The target is a DUF1893 domain-containing protein from Oscillospiraceae, a bacterial domain whose name marks its function as unassigned. The binder is a 94-residue helical minibinder. Every structure and outcome described here is computed; none is measured in a laboratory.

Target sequence: MTDAQLHELLKDNGYTLAVLKGDQVVFHSQERGLKPLYQLYRQQPELLRDSVIADKVTGKAAAVLAVLGGAKEVYSDLISEHAFQVLESGGVKTRYGGKAPYIINRTKTGMCPMETLVMDAASPEEGAARLIEFFEGLKEKQNGTEKNERH

Starting design: SDESRRKLRRLARRMVRFFSRMLRENPEEFRRQLKEAEKGAGESPAARAFVKALRKVQDVDLDDEEEVDEAADLFIDYFMKMAEEEGLADDDDQ

In silico complex, binder last:
């Protein structure tokens, strides 16, 4: 599929993320943020292998997961410079509609926390480990009241 | 658990060091991050928390573990508020 076809696929279906194999959509999401790609990476990583990922907004964190998942190509409506560098270094073909210095979160409170966590990671593996720590830590912190019996 | 608390604090301490480095090496970018956060602070608890954290970073002595931990606590508060506003963590479903 061309850049224009991948753009229209996202737009016409309201997808923020689509994963394709042989021009067939094998996974899609309308959720914003990194969570759908992160969950795919953790729960069904085989869907990423040799895939084309169409992503509305690709930051460094998403690029890390794409490389480690074995994606062959990423198309983004908008990509960050850091994400572009990760994909190129990881041998992932990269296409995009636009490129920006970094990705700002939806609330415009500055750089996305996912981006901050992985910005200075020395490798995709280090970046992914930080993302796992973050999502697991959020779950446990939000359930902190369950631990009062451990005094 | 103790390991989970250590995970969040370790990540928050990395964030303290990241923004301290940004302030030192690219102060224009640091000011831009702070300015963007300030624009949202009237309507967003996460933005208010981020402003507090960034202002604290300006005064942190990185060789003082207690000061680093104080700044890290502000970033943990930011993580929690941002996660609620962005829907990043699954809650336990009812």

The site combines two kinds of surface. One is helical, running through the target's Pro113, Thr116 and Leu117 and on to Glu133, Phe134 and Gly137. The other is a loop from Tyr102 to Met111, rich in polar groups and exposed backbone. In the starting model, helix 1 of the binder lies along the helical surface, helix 2 faces the loop, and helix 4 reaches both. Each mutant below is compared with the working design, the best found up to that point.

## Mutant 1: Leu11 and Glu36

Q: L11V trims a nonpolar side chain in helix 1, and E36M replaces an acid with a nonpolar side chain in helix 2. What happens to predicted binding?

A: The pair is predicted to boost binding by a large margin, and both replacements are kept. Leu11 touches the target's Leu117, Arg130, Glu133 and Phe134; Val11 keeps all but Arg130. Glu36 hardly meets the loop, whereas Met36 rests against Thr109 and Gly110. A nonpolar side chain probably suits that spot better than a charged one, though the two effects cannot be separated.

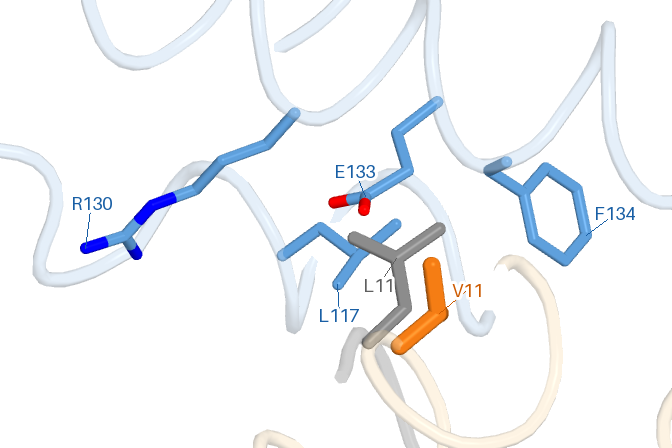
L11V in helix 1, with the old side chain gray, the new one orange and the target's Leu117, Arg130, Glu133 and Phe134 blue. Here and below, any dashes link polar atoms that lie close in one sampled model; the description keeps to bonds found in a majority of the models.

## Mutant 2: Lys7, Met82 and Leu88

Q: K7R swaps one positive side chain for another in helix 1, M82W puts a large aromatic in helix 4, and L88A shortens a side chain in the loop after it. Do they help together?

A: This mutant is predicted to bind better, and all three replacements join the working design. Lys7 pairs with the target's Glu136 and Glu140; Arg7 instead lies against Glu133, Glu136 and Gly137. Met82 touches only Pro113, while Trp82 also covers Met114 and Phe134, perhaps because it is larger. Ala88 gives up a contact with Met114, so the gain presumably comes from elsewhere.

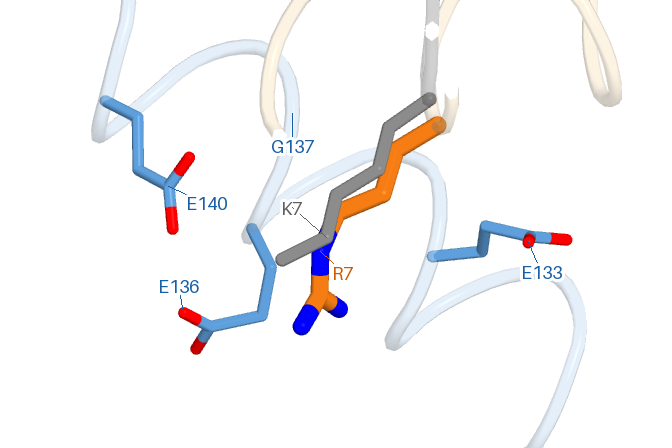
K7R in helix 1, near the target's Glu133, Glu136, Gly137 and Glu140.

## Mutant 3: Trp82 and Asp90

Q: W82Y keeps an aromatic ring in helix 4, and D90Q removes a negative charge from the C-terminal loop. Does either change matter?

A: Together they are predicted to be tolerated, with no real change, so the working design stays as it is. Tyr82 still meets Pro113 and Met114 and adds Cys112, but loses Phe134. Asp90 sits near the target's Glu31, an unfavorable pairing of like charges; Gln90 contacts Glu31 and Arg32 and hydrogen-bonds to the backbone of Arg32. These gains and losses may roughly cancel.

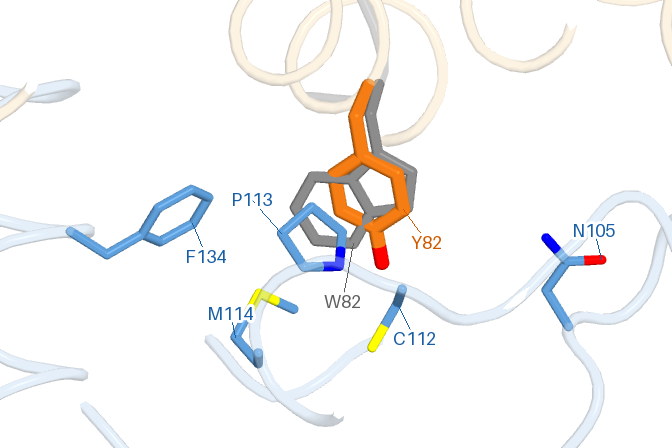
W82Y in helix 4, near the target's Asn105, Cys112, Pro113, Met114 and Phe134.

## Mutant 4: Phe19, Gln33 and Asp90

Q: F19V shrinks an aromatic in helix 1, Q33D puts an acid in helix 2, and D90E lengthens the acid in the C-terminal loop. Can the interface absorb all three?

A: It is predicted to be badly damaging, and none is kept. Phe19 covers Thr116, which the smaller Val19 does not reach. Gln33 hydrogen-bonds to the backbone of Met111, and Asp33 loses that bond. Glu90 makes only marginal contact with Lys35 and Gln142. Met36, though unchanged, also comes away from Thr109 and Gly110. The lost contacts probably matter, but no single replacement can be blamed.

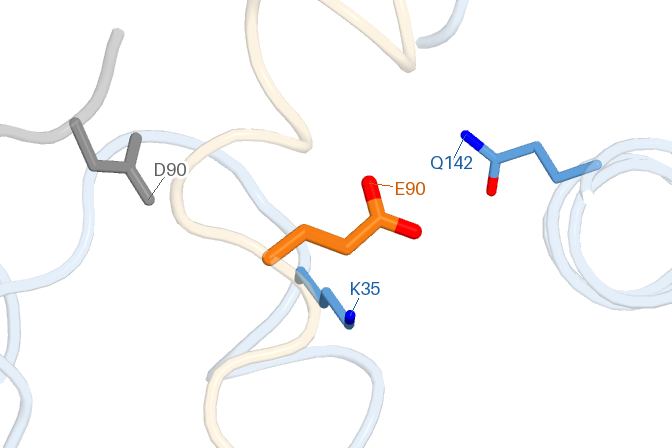
D90E in the C-terminal loop, near the target's Lys35 and Gln142, with the old binder laid onto the new pose.

## Mutant 5: Leu8, Met36, Ala37 and Phe79

Q: L8V trims helix 1, M36Q and A37L alter helix 2, and F79Y adds a hydroxyl in helix 4. How does this set fare?

A: It underperforms the working design in silico by a wide margin and is dropped. Leu8 sits on Gly137, Leu138 and Lys141, but Val8 has no steady contact. Gln36 loses Met36's hold on Lys108, Thr109 and Gly110. Leu37 gains Asn105, while Tyr79 trades Phe134 for Pro113. The binder also shifts on the target, so the loss of nonpolar contact is only a likely part of the cause.

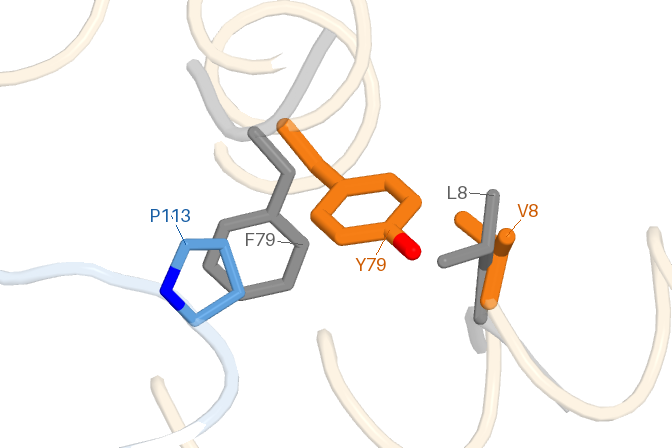
F79Y and L8V, near the target's Pro113, with the old binder laid onto the new pose.

## Mutant 6: Arg10, Ala47, Tyr78 and Glu86

Q: R10G removes a charged side chain from helix 1, A47P places proline in helix 3, Y78L removes an aromatic from helix 4, and E86K reverses a charge there. What follows?

A: The mutant is predicted to be much worse at binding, and the working design is unchanged. Arg10 forms a salt bridge with Glu133 that Gly10 cannot make. Glu86 forms one with Arg106, where Lys86 would bring like charge. Leu78 loses Pro113, while Pro47 keeps Thr109. Lost charge pairing is a plausible reason, although the pose moves too.

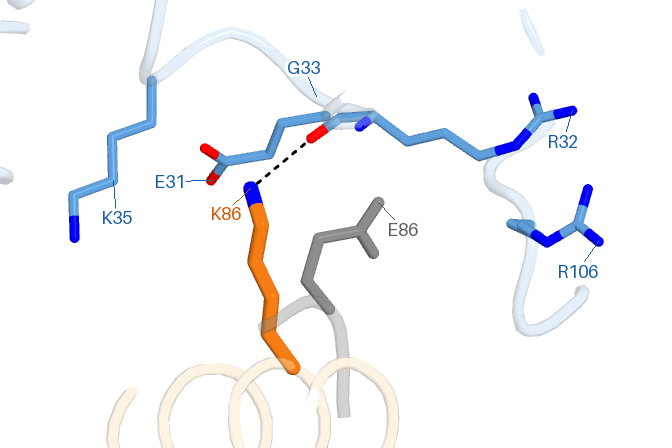
E86K in helix 4, near the target's Glu31, Arg32, Gly33, Lys35 and Arg106.

## Mutant 7: Arg7, Leu8, Ala83 and Ala89

Q: R7F and L8T change neighbors in helix 1, A83L enlarges a helix 4 side chain, and A89L does the same in the following loop. Does the added nonpolar bulk pay off?

A: No: the combination is predicted to be strongly harmful, and nothing is carried forward. Phe7 still touches Glu133 and Gly137 and gains Phe134, but it lacks the positive charge that suits this acidic patch. Thr8 loses all of Leu8's contacts. Leu83 only grazes Phe134 and Leu138, and Leu89 finds no steady partner. The pose shifts, so the separate costs stay unknown.

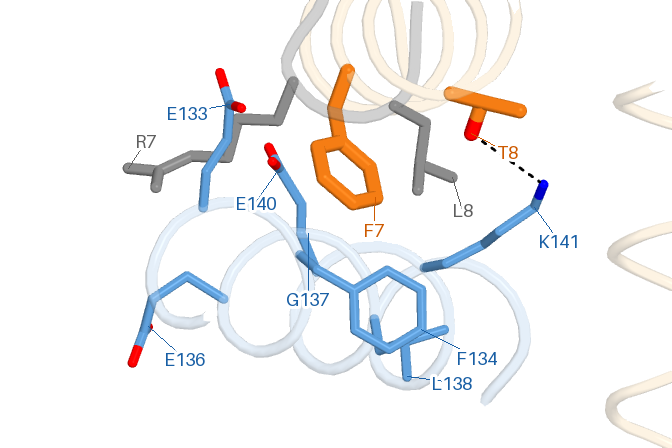
R7F and L8T in helix 1, near the target's Glu133, Phe134, Glu136, Gly137, Leu138, Glu140 and Lys141.

## Mutant 8: Arg5 and Arg10

Q: R5E reverses a charge in helix 1, and R10H exchanges one basic side chain for a smaller one. Is the helix sensitive to them?

A: Both are predicted to be harmless as a pair, and the working design stands. Arg5 lies near the target's Lys141, a like charge, yet Glu5 makes only slight contact there. His10 replaces Arg10's salt bridge to Glu133 with a hydrogen bond, and that retained polar link may explain why little changes.

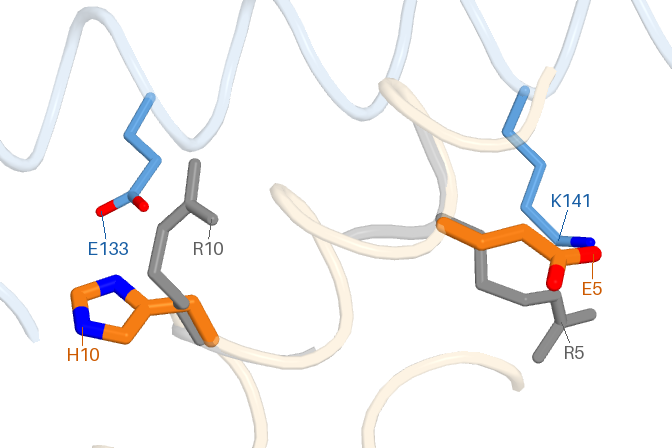
R10H and R5E in helix 1, near the target's Glu133 and Lys141.

## Mutant 9: Met36, Phe79 and Ala83

Q: M36L changes one nonpolar side chain for another in helix 2, while F79W and A83V enlarge two in helix 4. Do these alternatives fit?

A: They are predicted to be tolerated, leaving binding about level, and are not adopted. Leu36 holds Thr109 and Gly110 but loses Lys108. Trp79 keeps Phe134 and adds Leu117. Val83 touches Leu138 only weakly. Since every new side chain remains nonpolar, the surfaces probably stay broadly compatible.

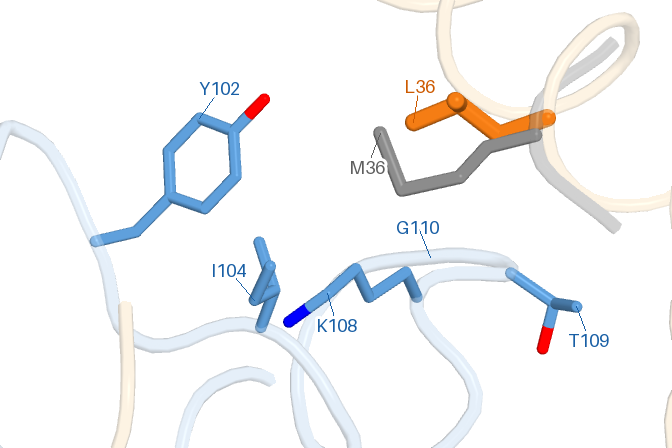
M36L in helix 2, near the target's Tyr102, Ile104, Lys108, Thr109 and Gly110.

## Mutant 10: Met15 and Ser44

Q: M15F places an aromatic ring in the middle of helix 1, and S44I puts a nonpolar side chain in the loop between helices 2 and 3. What do they do?

A: The mutant outperforms the working design in silico, and both replacements are kept. Met15 touches Thr116; Phe15 also reaches Pro113 and Leu117. Ser44 has no steady contact, but Ile44 meets Thr107. More nonpolar contact is a likely benefit. The pose also shifts, with Glu29 and Gln33 now hydrogen-bonding to Tyr102, so credit is shared.

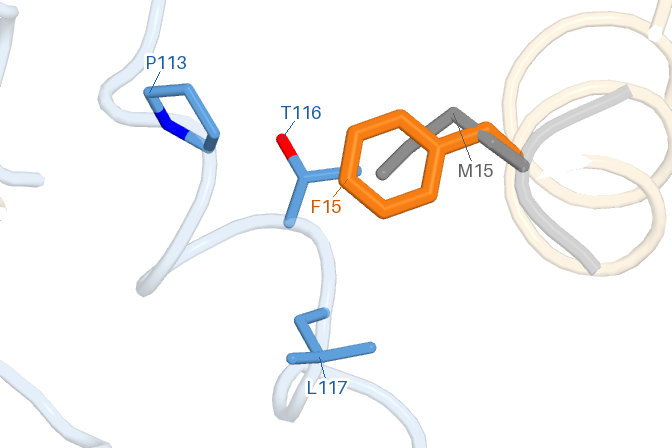
M15F in helix 1, near the target's Pro113, Thr116 and Leu117.

## Mutant 11: Val11, Glu29, Met80 and Trp82

Q: V11P puts proline inside helix 1, E29V removes a charge from helix 2, and M80E and W82I alter helix 4. Does the interface hold?

A: This set is predicted to diminish binding, so it is rejected. Pro11 keeps Glu133 and Phe134, but proline generally disfavors the middle of a helix. Val29 loses both contact and hydrogen bond with Tyr102, Glu80 leaves Lys141, and Ile82 retains only Pro113 of Trp82's three partners. The individual costs are not resolved.

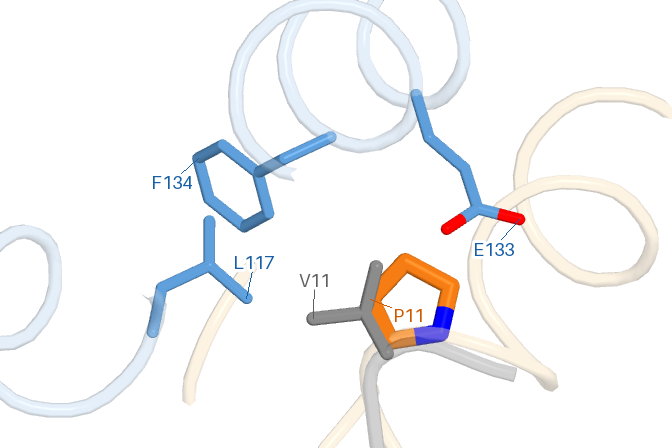
V11P in helix 1, near the target's Leu117, Glu133 and Phe134.

## Mutant 12: Phe15, Trp82 and Ala88

Q: F15M reverses an earlier replacement in helix 1, W82I removes the helix 4 aromatic, and A88Y adds one in the loop beyond. Can the new ring compensate?

A: Apparently not: the mutant is predicted to bind worse, and the working design is retained. Tyr88 gains Lys35, Phe134, Phe135 and Leu138. Against that, Met15 loses Pro113, and Ile82 loses Met114 and Phe134. Smaller nonpolar side chains at 15 and 82 may cost more than Tyr88 returns.

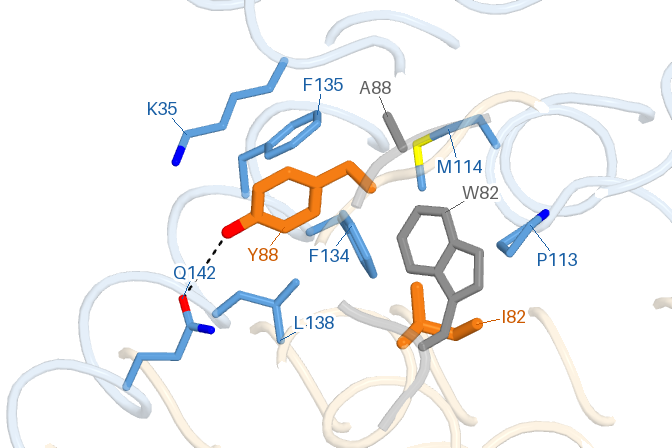
A88Y and W82I, near the target's Lys35, Pro113, Met114, Phe134, Phe135, Leu138 and Gln142.

## Mutant 13: Met36, Gly40, Phe79 and Trp82

Q: M36F and G40A enlarge side chains in helix 2, while F79L and W82F reduce them in helix 4. Is this a good trade?

A: It is predicted to be damaging, and none of the four is kept. Phe36 gains Ile104 and Lys108, Ala40 changes little, and Leu79 stays on Phe134. Phe82 meets Pro113 and Asn105 but loses Met114 and Phe134. With the pose shifted, Gln33 also loses its hydrogen bond to Tyr102. Lost polar contact on the loop may outweigh the bulk gained.

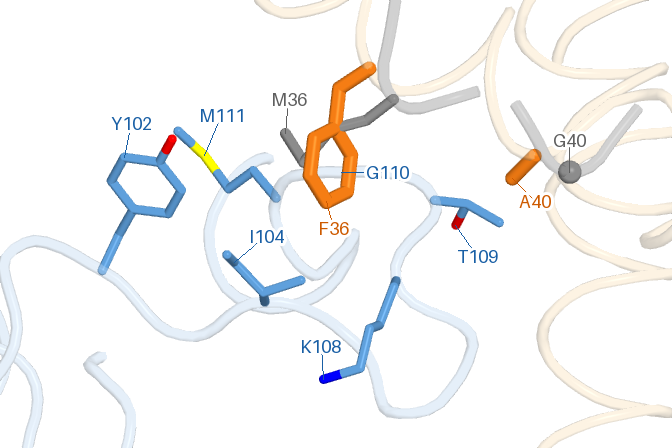
M36F and G40A in helix 2, near the target's Tyr102, Ile104, Lys108, Thr109, Gly110 and Met111.

## Mutant 14: Phe15 and Glu86

Q: F15M again restores methionine in helix 1, and E86S shortens a charged side chain in helix 4. What is the effect?

A: The pair is predicted to be harmful, and the working design does not change. Met15 keeps contact with Pro113, Thr116 and Leu117, so that list does not explain the loss. Glu86 hydrogen-bonds to the backbone of Arg106; the shorter, uncharged Ser86 makes no steady contact, a plausible contributor. Glu29 also loses Tyr102 as the pose shifts.

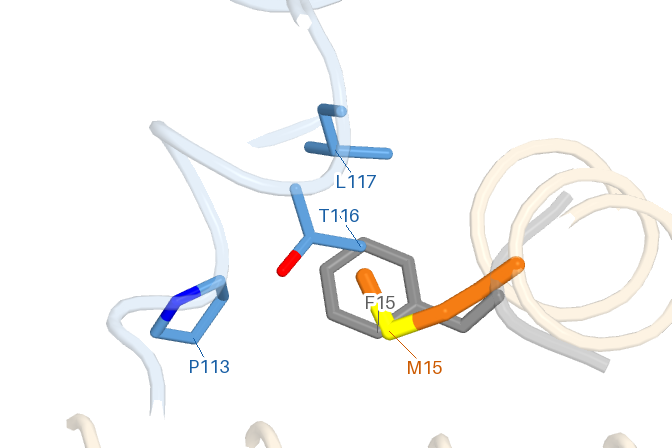
F15M in helix 1, near the target's Pro113, Thr116 and Leu117.

## Mutant 15: Phe79 and Met80

Q: F79M and M80L exchange nonpolar side chains for others in helix 4. Does their shape matter?

A: Hardly: binding is predicted to be about the same, and neither is adopted. Met79 stays on Phe134 and Leu80 stays on Lys141, so similar nonpolar character probably preserves the local fit.

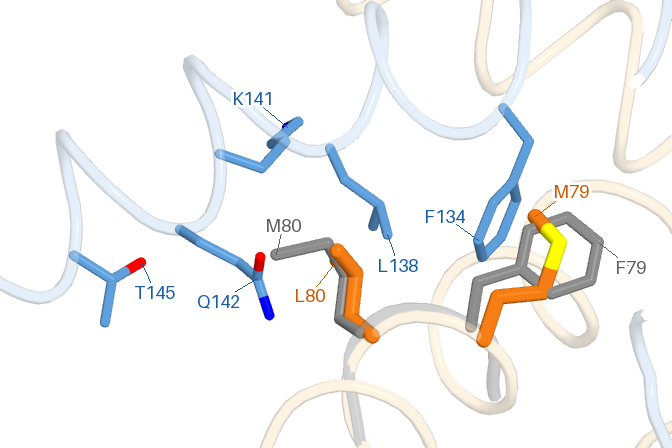
M80L and F79M in helix 4, near the target's Phe134, Leu138, Lys141, Gln142 and Thr145.

## Mutant 16: Ser4, Arg14, Phe79 and Met80

Q: S4N lengthens a polar side chain and R14V removes a positive charge in helix 1; F79L and M80R change helix 4. How do they combine?

A: They are predicted to be advantageous, and all four enter the working design. Ser4 hydrogen-bonds to the backbone of Gly137; Asn4 does so to Glu136 and Lys139. Arg14 sits beside the target's Arg130, and Val14 relieves that like charge while adding Leu117, a likely benefit. Leu79 keeps Phe134, whereas Arg80 gives up Lys141. The set cannot be untangled.

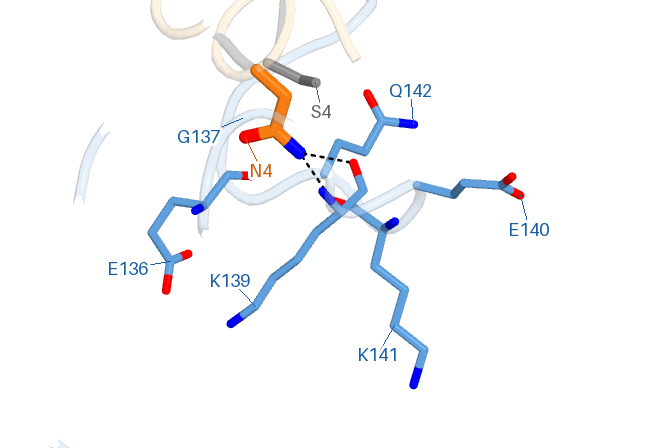
S4N in helix 1, near the target's Glu136, Gly137, Lys139, Glu140, Lys141 and Gln142.

## Mutant 17: Val14, Phe15, Phe18 and Asp93

Q: V14E, F15W and F18L alter the face of helix 1, and D93W puts a large aromatic near the C-terminus. Does the interface accept them?

A: It is predicted to be far worse, so all four are discarded. Glu14 loses Leu117 and Arg130, and Leu18 keeps Met119 but drops Met111 and Thr116. Trp15 retains its partners, and Trp93 gains Lys35, Phe135 and Lys139. Those gains evidently do not compensate in the model; the smaller Leu18 may be one reason, but the pose shifts as well.

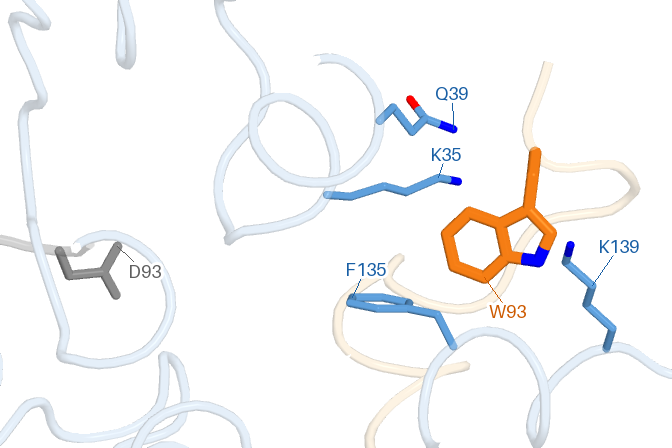
D93W near the C-terminus, near the target's Lys35, Gln39, Phe135 and Lys139, with the old binder laid onto the new pose.

## The best design and what this target wants

The best design is the working design after mutant 16, predicted to be far better than the start.

Final design: SDENRRRLRRVARVFVRFFSRMLRENPEEFRRQLKMAEKGAGEIPAARAFVKALRKVQDVDLDDEEEVDEAADLFIDYLRKWAEEEGAADDDDQ

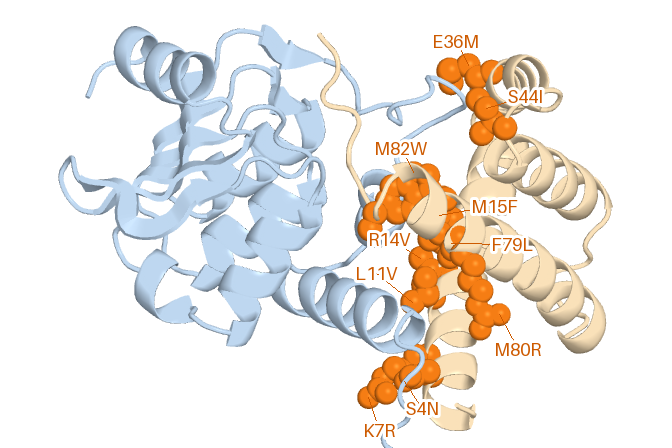
The whole modelled complex, with the target pale blue, the binder pale orange and the side chains that differ from the start shown as orange spheres.

The predictions favor a nonpolar strip on helix 1: Leu8, Val11, Val14, Phe15, Phe18 and Phe19, facing the target's Leu117, Thr116, Phe134 and their neighbors. Polar or smaller side chains at 8, and smaller ones at 18 and 19, appear only in mutants that do much worse. Phe15 looks preferable to Met or Trp, though always in mixed sets.

Beside that strip, positive charge at 7 and a basic side chain at 10 suit the target's Glu133 and Glu136. In helix 4, Trp82 is favored for Pro113, Met114 and Phe134; Tyr seems tolerable, while Ile appears only in weaker sets. Position 79 accepts Leu, Met or Trp.

Against the loop, position 36 wants Met or Leu rather than Glu or Gln, while Glu29, Gln33 and Glu86 supply polar contacts worth keeping. The designs to avoid lose these hydrogen bonds, place positive charge near Arg106, or add bulk at the edge at the expense of the core. Because most replacements were tested together, these remain leanings of the model, not proven rules.